# Design review: an antibody Fv against rubredoxin

The target is rubredoxin from Euryarchaeota.

Target sequence: MVKAATTAKKGSVKKKTATAGKKSATAKKEGAALMRYKCRVCGYVYSPLRGEPHNGIPAGTPFEDLPETYLCPVCGFQGKGKVGKWGFDEWRPTRYVCSMCDYIYDEKRGEPHHGIKPGTKFEDLPEDYVCPVCATDPKIVLRYGNVVKQGFSPLYE

Starting Fv, numbered sequentially along each chain: VH: QVQLVQSGAEVKKPGASVKVSCKASGYIFTDYYINWMRQAPGQGLEWMGWINAYNGDTKYADKFQGRVTFTLDTSISTAYMELSRLRSDDTAVYYCARSRGDTRKFLYWGQGTLVTVSS VL: DVVMTQSPLSLPVTLGQPASISCRSSQSLEDDERGILLHWYLQKPGQSPQLLIYKASDEARGVPDRFSGSGSGTDFTLKISRVEAEDVGVYYCMQALELPLTFGQGTKLEIK

Predicted complex (target, then binder):
Amino acid sequence: MVKAATTAKKGSVKKKTATAGKKSATAKKEGAALMRYKCRVCGYVYSPLRGEPHNGIPAGTPFEDLPETYLCPVCGFQGKGKVGKWGFDEWRPTRYVCSMCDYIYDEKRGEPHHGIKPGTKFEDLPEDYVCPVCATDPKIVLRYGNVVKQGFSPLYE
Amino acid sequence: QVQLVQSGAEVKKPGASVKVSCKASGYIFTDYYINWMRQAPGQGLEWMGWINAYNGDTKYADKFQGRVTFTLDTSISTAYMELSRLRSDDTAVYYCARSRGDTRKFLYWGQGTLVTVSS
Amino acid sequence: DVVMTQSPLSLPVTLGQPASISCRSSQSLEDDERGILLHWYLQKPGQSPQLLIYKASDEARGVPDRFSGSGSGTDFTLKISRVEAEDVGVYYCMQALELPLTFGQGTKLEIK
């Protein structure tokens, strides 16, 4: 269980450091460094966390750090030609999971009955956003507090 | 509140079939998998397989392949498990449980359905 | 199939004393993106199983602080720092890395 303690306080707790003023840009760069990229031609997904060790690319290698000679490992095997980095787009999760109750925020769905339009990105949710399912359980809220944005994880499918 | 409610106990003769329902409430049914487990009296838990409530895709454990079928009625947020050609060693409590496809943890379980197979 | 082996299978414990349950897998349960895919359940007498620990060490909601999980690779442990009467039941580990999902044999915890 991710401890509701990360969510017991209203508002953000984790990053109350001196970098708060650079909050969005710094967090986005770190997130972008771990971003998956999807081949437009064949649908292969490059994962920085996995890397491609069989091709000499260690785990933890951001897509941006791949050599300019990098080729999609699947397109060649499928006879679809040599697809370089130019053929990949950022792929990001559009669904996010509450660590406490497994509620899924789906960007395509939004939460219209809570004033969140379909298409609203998770990062654009209000800073006071909380898991709507946990919020309906008084025993959980009393003991653990609400689950805030930091208590959600991207859903990789 | 998330809840999985299963159909009542069944008594069957060998060779028959049984169909157990698992009705979900309190969440978006099509966001998750429904898993089926069974537990023979005094024995441990055994995973039978799962069904993706979004698209109906199934996976069955090899032991049950050919005898078990999972289905859905998404209009009433209900999953079904049908086990055919019952034998006495199919006597067990059958459980449904919700999971995501990635972590595959069972945070919510049905109350269980006892199926007794006897001649 | 991944084989899960628990020990002990029977665990009589005096109230207030610690308890420890071991779970071993036939292969590593670590996944680069999903973490350690080992979960623990408790089935109290007459009840459905309930999730205690997921991903080896994360506490499920509502689980008392006296429960903790640890381990990596193929070797995992569930600990109860002070056993209470309500802890009686059968404890199962489950691997969630590979299909079919597989459980350990169970460890029956009883009060002496």

All structures and effects on binding described here are computed predictions, not measurements.

## Trial 1: VH position 102

The mutation is D to G at VH position 102, a CDR-H3 aspartate that only brushes target L155 and Y156. The modelled interface deteriorates sharply, and the starting design remains the parent. The variant cannot be placed on the target with confidence. Such faint contacts do not explain the loss, though glycine may make the loop too flexible.

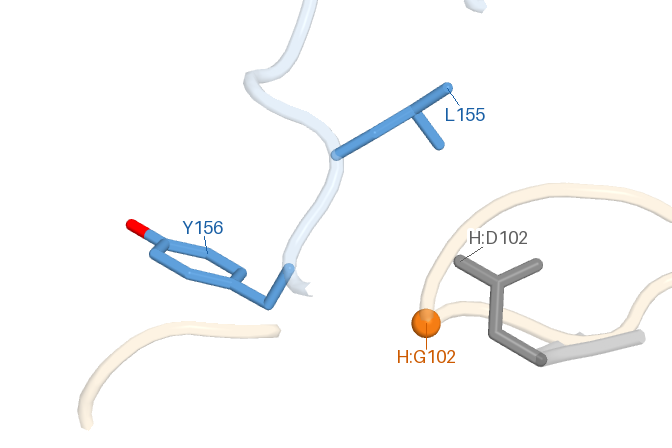
D to G at VH position 102 near target L155 and Y156, with the old side chain gray, the new residue orange and the target residues blue. Here and below, any dashes link polar atoms that lie close in one sampled model; some don't hold up in repeat predictions, and the text doesn't count them.

## Trial 2: VL position 33

In CDR-L1, E changes to V at VL position 33. The glutamate forms a salt bridge with target R36, hydrogen-bonds to target S47 and rests against target L49. Predicted binding hardly moves, so the parent stays. Valine makes no lasting contact, which suggests that these interactions bring little net benefit in this parent.

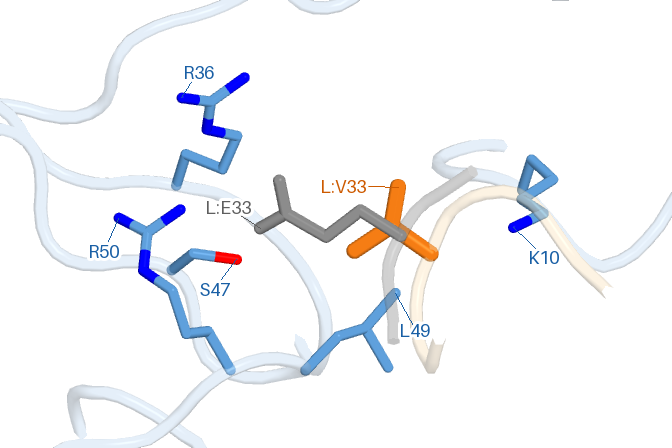
E to V at VL position 33, with target R36, S47, L49 and R50.

## Trial 3: VL position 58

This trial changes D to Y at VL position 58, a CDR-L2 site with no consistent target contact. The mutation is expected to neither help nor hurt and is not kept. Although the binding pose shifts, tyrosine finds no stable partner either.

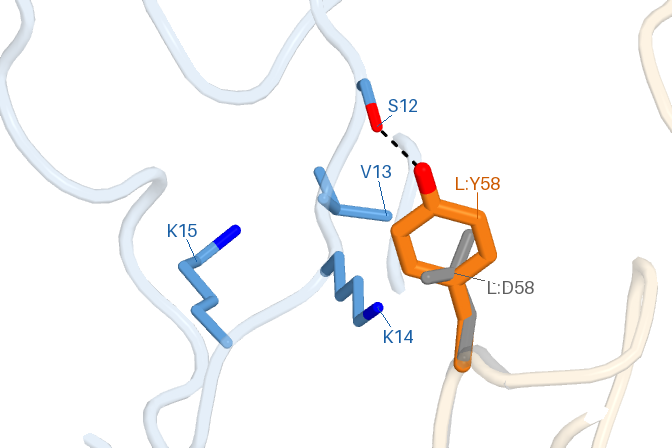
D to Y at VL position 58 near target S12 through K15, with the old binder overlaid on the new pose.

## Trial 4: VH position 98

VH R98, in CDR-H3, hydrogen-bonds to the backbone of target C101. With R to K at position 98, the modelled interface holds level and the parent is retained. Lysine only grazes target C101 and D102. Keeping a positive charge near that aspartate may matter more than the particular hydrogen bond.

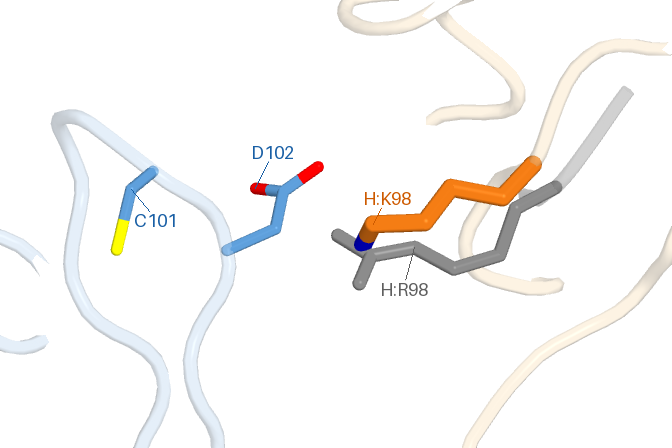
R to K at VH position 98, beside target C101 and D102.

## Trial 5: VL position 54

The mutation Y to S at VL position 54 replaces a framework tyrosine that hydrogen-bonds to the backbone of target S99. Little change in binding is expected, and tyrosine stays. Serine has no steady contact, but the pose shifts and VL V63 gains a backbone hydrogen bond to target Y144, possibly offsetting the loss.

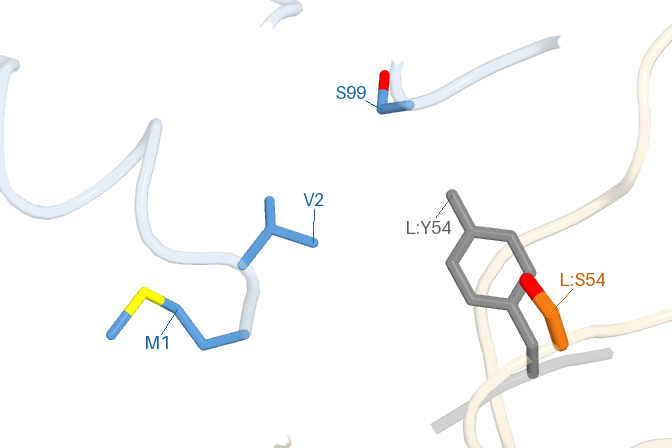
Y to S at VL position 54, with target M1, V2 and S99.

## Trial 6: VL position 32

Here D changes to A at VL position 32, where CDR-L1 lightly contacts target L49 and R50. The modelled interface improves, and this variant becomes the parent.

Alanine touches the same pair just as lightly, but neighbouring VL D31 gains a salt bridge with target R50. Removing one carboxylate from this acidic stretch may let another pair more effectively. That apparently outweighs any repulsion from VL R34, which also comes close to target R50.

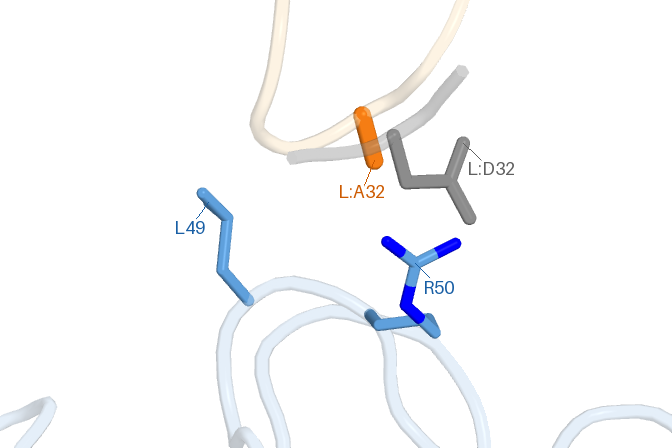
D to A at VL position 32, next to target L49 and R50.

## Trial 7: VH positions 107 and 108

Two CDR-H3 mutations come together: L to V at VH position 107 and Y to F at VH position 108. The leucine packs against target C101, which the tyrosine only skims. The pair is expected to hurt badly and is dropped.

Phenylalanine now lies against target C101, while valine makes only glancing contact with target M100, C101 and D102. The ring may be a poor substitute for leucine's packing, but neither mutation is tested alone.

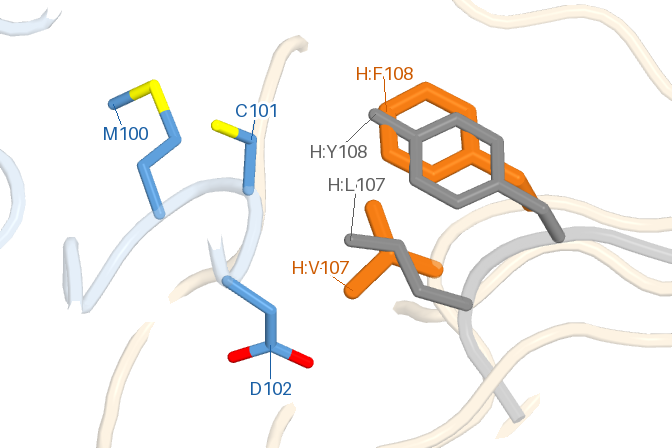
L to V at VH position 107 and Y to F at VH position 108, with target M100, C101 and D102.

## Trial 8: VH positions 28 and 32

CDR-H1 receives I to T at VH position 28 and Y to D at VH position 32. The isoleucine rests on target R109. The tyrosine packs against target D102 and I104 and hydrogen-bonds to that aspartate's backbone. The modelled interface deteriorates severely, leaving the parent in place.

Neither new residue holds a contact, and the pose shifts. VH D31 loses its salt bridge to target R109, and VH R98 gives up its bond to target C101 while replacing VH R100 in a salt bridge with target D102. Swapping a ring for a carboxylate near an acidic target residue is a plausible cause, though the loss of isoleucine may contribute.

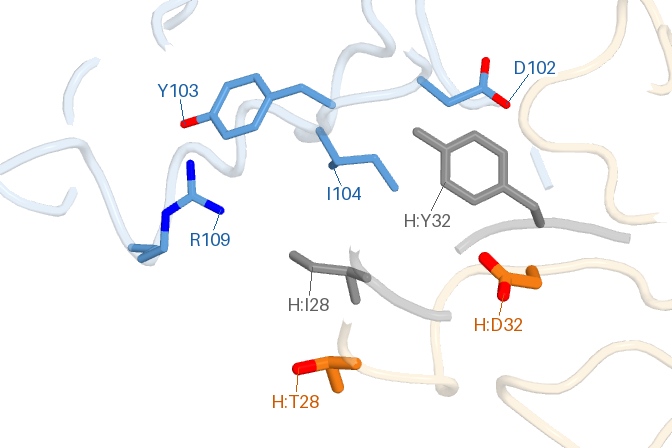
Y to D at VH position 32 and I to T at VH position 28, with target D102, Y103, I104 and R109.

## Trial 9: VH position 32

The mutation Y to F at VH position 32 removes the hydroxyl from the tyrosine that contacts target D102 and I104. It is expected to help and is carried forward.

Phenylalanine packs against target D102 without the backbone hydrogen bond, and VL R34 no longer sits close to the like charge of target R50. The ring seems to be the useful part of this residue, and the hydroxyl may cost more to bury than its bond returns.

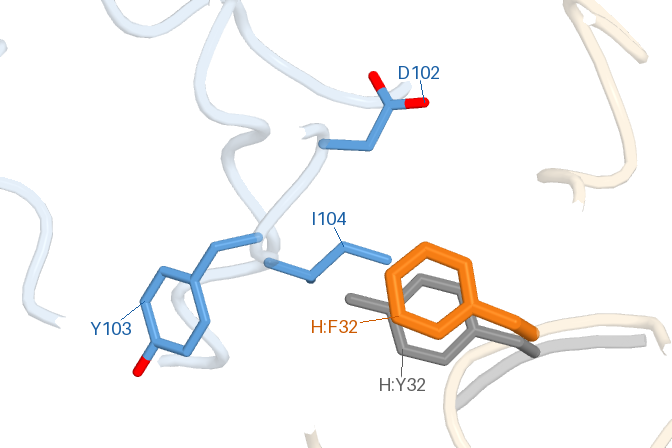
Y to F at VH position 32, beside target D102, Y103 and I104.

## Trial 10: VL position 58

VL D58, still without a regular target partner, undergoes D to I at position 58. The modelled interface is no better or worse, so the parent stands. Isoleucine also fails to engage the target, and a new backbone hydrogen bond between VH Q1 and target T136 brings no evident benefit.

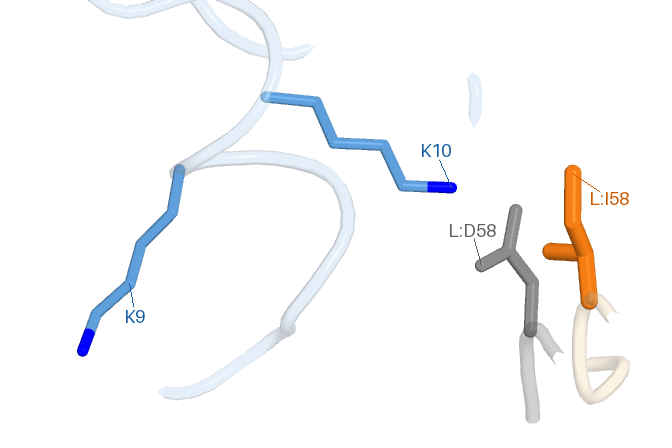
D to I at VL position 58, with target K9 and K10.

## Trial 11: VH positions 31 and 102

This trial combines D to L at VH position 31 with D to W at VH position 102. The first aspartate, in CDR-H1, forms salt bridges with target R95 and R109 and leans on target I104. The second just reaches target L155. Together the mutations are expected to hurt greatly, and neither is kept.

No reliable pose emerges. Leucine cannot form the salt bridges and tryptophan may crowd CDR-H3, so either could be responsible.

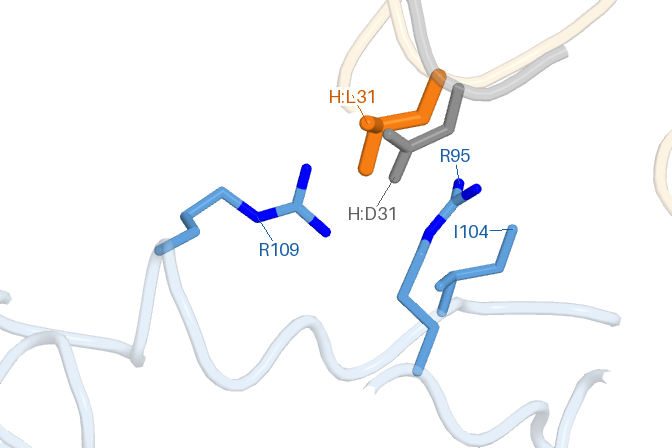
D to L at VH position 31 near target R95, I104 and R109, with the variant overlaid on the earlier design's pose.

## Trial 12: VH positions 31 and 108

The mutations are D to P at VH position 31 and Y to R at VH position 108. The aspartate engages target R95, R109 and I104, while the tyrosine grazes target C101. A steep deterioration of the modelled interface follows, and the parent is unchanged.

The placement is too uncertain to read contacts from. As in trial 11, the charge at VH position 31 is gone, but proline's backbone constraint or the added arginine could also matter.

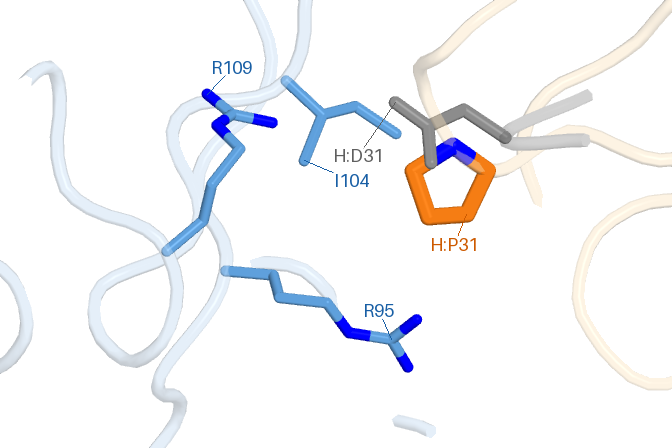
D to P at VH position 31, with target R95, I104 and R109.

## Trial 13: VH position 100 and VL position 61

Two arginines change: R to T at VH position 100 and R to M at VL position 61. The first, in CDR-H3, packs against target V97 and D102 and forms a salt bridge with the latter. The second, in CDR-L2, lies on target M100 and I140. The modelled interface improves, and both mutations enter the parent.

Threonine packs against target D102, and methionine keeps both of its predecessor's partners. In the shifted pose, VH D102 settles onto target L155 and VL A32 onto target L49. There are apparent costs: VH D31 loses its salt bridge to target R95 and nears the like charge of target D106, while VL E33 loses a bridge to target R50.

Methionine plausibly suits its nonpolar patch better, and the smaller threonine may allow a closer fit, but their contributions cannot be separated.

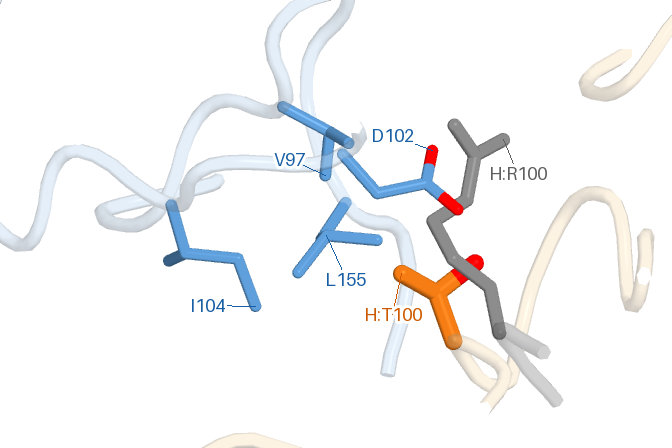
R to T at VH position 100, with target V97, D102, I104 and L155.

## Trial 14: VH position 28 and VL position 33

Here I to E at VH position 28 accompanies E to Q at VL position 33. The isoleucine packs against target R109. VL E33 forms a salt bridge with target R36, hydrogen-bonds to target S47 and also touches target L49, R50 and Y156. The combination is expected to hurt and is set aside.

VH E28 lies against target R109 without forming a salt bridge. VL Q33 moves to target Y44 and V45, bonding to the valine's backbone. VL D31 loses its bridge to target R50, although VH D31 regains one to target R95. Rearranged CDR-L1 contacts may be to blame, yet valine was tolerated at VL position 33 in an earlier parent, so the VH mutation is also suspect.

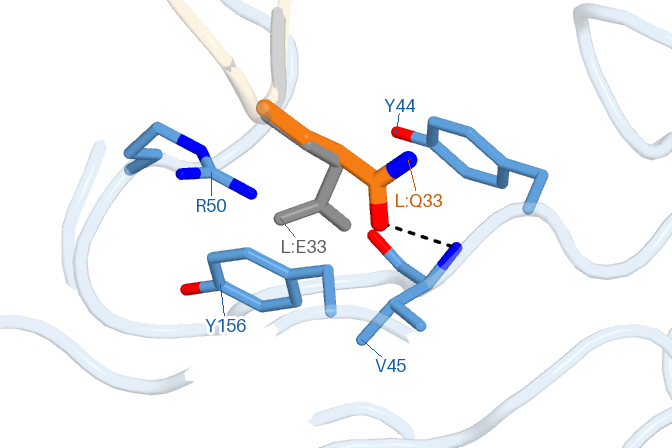
E to Q at VL position 33 near target Y44, V45, R50 and Y156, with the old binder overlaid on the new pose.

## Trial 15: VH position 102

The mutation D to Y at VH position 102 replaces the aspartate now resting on target L155. The modelled interface deteriorates, so aspartate stays.

Tyrosine spreads across target S153, L155 and Y156. Elsewhere, VH D31 gains a backbone hydrogen bond to target R95 and VL E33 a salt bridge to target R50, but CDR-L1 loses packing against target S47, L49 and R50. The bulky ring may gain its contacts at that loop's expense.

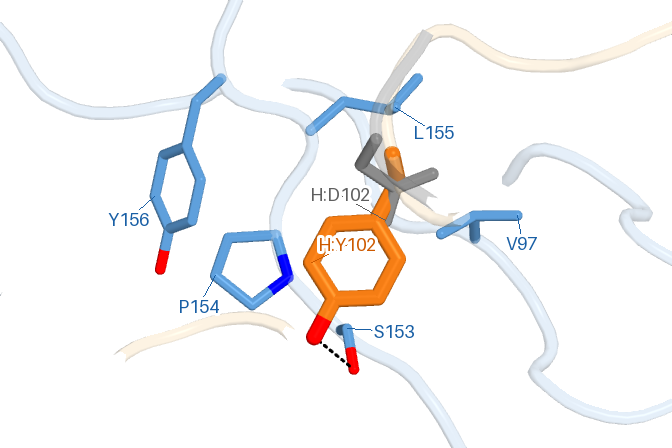
D to Y at VH position 102, with target S153, P154, L155 and Y156.

## Trial 16: VL position 58

This trial changes D to F at VL position 58, where the aspartate has a marginal contact with target M1. Predicted binding is essentially unchanged, and the parent is kept. Phenylalanine makes no persistent contact, and a new salt bridge between VH R104 and target E157 gives no clear advantage. The position probably lies outside the working interface.

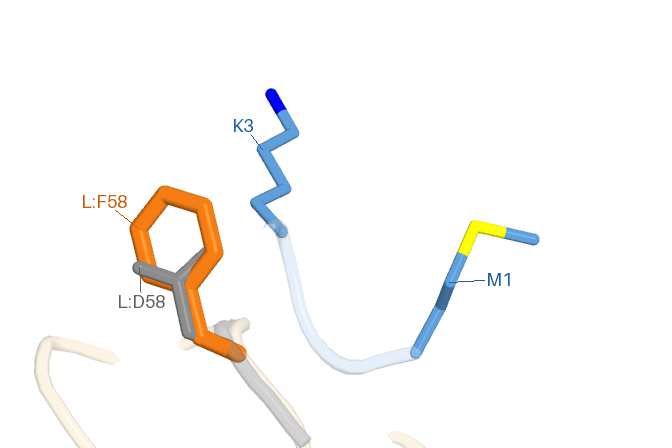
D to F at VL position 58, with target M1 and K3.

## The best design

The trial 13 variant ranks highest, with a confidently modelled interface that is greatly improved over the start. It carries Y to F at VH position 32, R to T at VH position 100, D to A at VL position 32 and R to M at VL position 61.

Final sequence: VH: QVQLVQSGAEVKKPGASVKVSCKASGYIFTDFYINWMRQAPGQGLEWMGWINAYNGDTKYADKFQGRVTFTLDTSISTAYMELSRLRSDDTAVYYCARSTGDTRKFLYWGQGTLVTVSS VL: DVVMTQSPLSLPVTLGQPASISCRSSQSLEDAERGILLHWYLQKPGQSPQLLIYKASDEAMGVPDRFSGSGSGTDFTLKISRVEAEDVGVYYCMQALELPLTFGQGTKLEIK

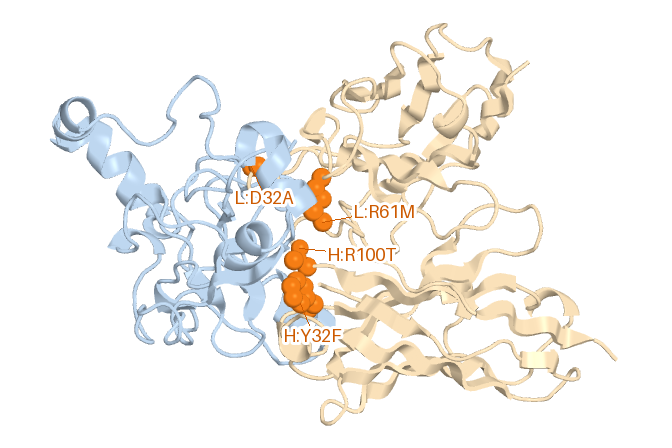
The whole final complex, with the target pale blue, the binder pale orange and the side chains that differ from the start as orange spheres.

## What the predictions favor

Around target C101, D102 and I104, the predictions favor close packing with some positive charge nearby. Phenylalanine is preferred to tyrosine at VH position 32. VH T100 and L107 add packing, VH K105 pairs with target D102, and VH position 98 accepts arginine or lysine. At target R109, the favored arrangement is nonpolar VH I28 with acidic VH D31, although both were changed only in paired mutations.

On VL, the predictions favor small, neutral A32 between acidic D31 and E33, which pair with target R50 and R36 respectively. Nonpolar VL M61 covers target M100 and I140, a choice supported only together with VH T100. VL E59 and D65 form salt bridges with target R143 but remain untested.

The clearest change to avoid is replacing VH D102 with glycine or a large aromatic residue, despite its modest contacts. The paired trials also caution against shortening VH L107, removing the charge of VH D31 or putting an acid at VH position 28 or 32. No predicted gain comes from hydrophobic or aromatic residues at VL position 58.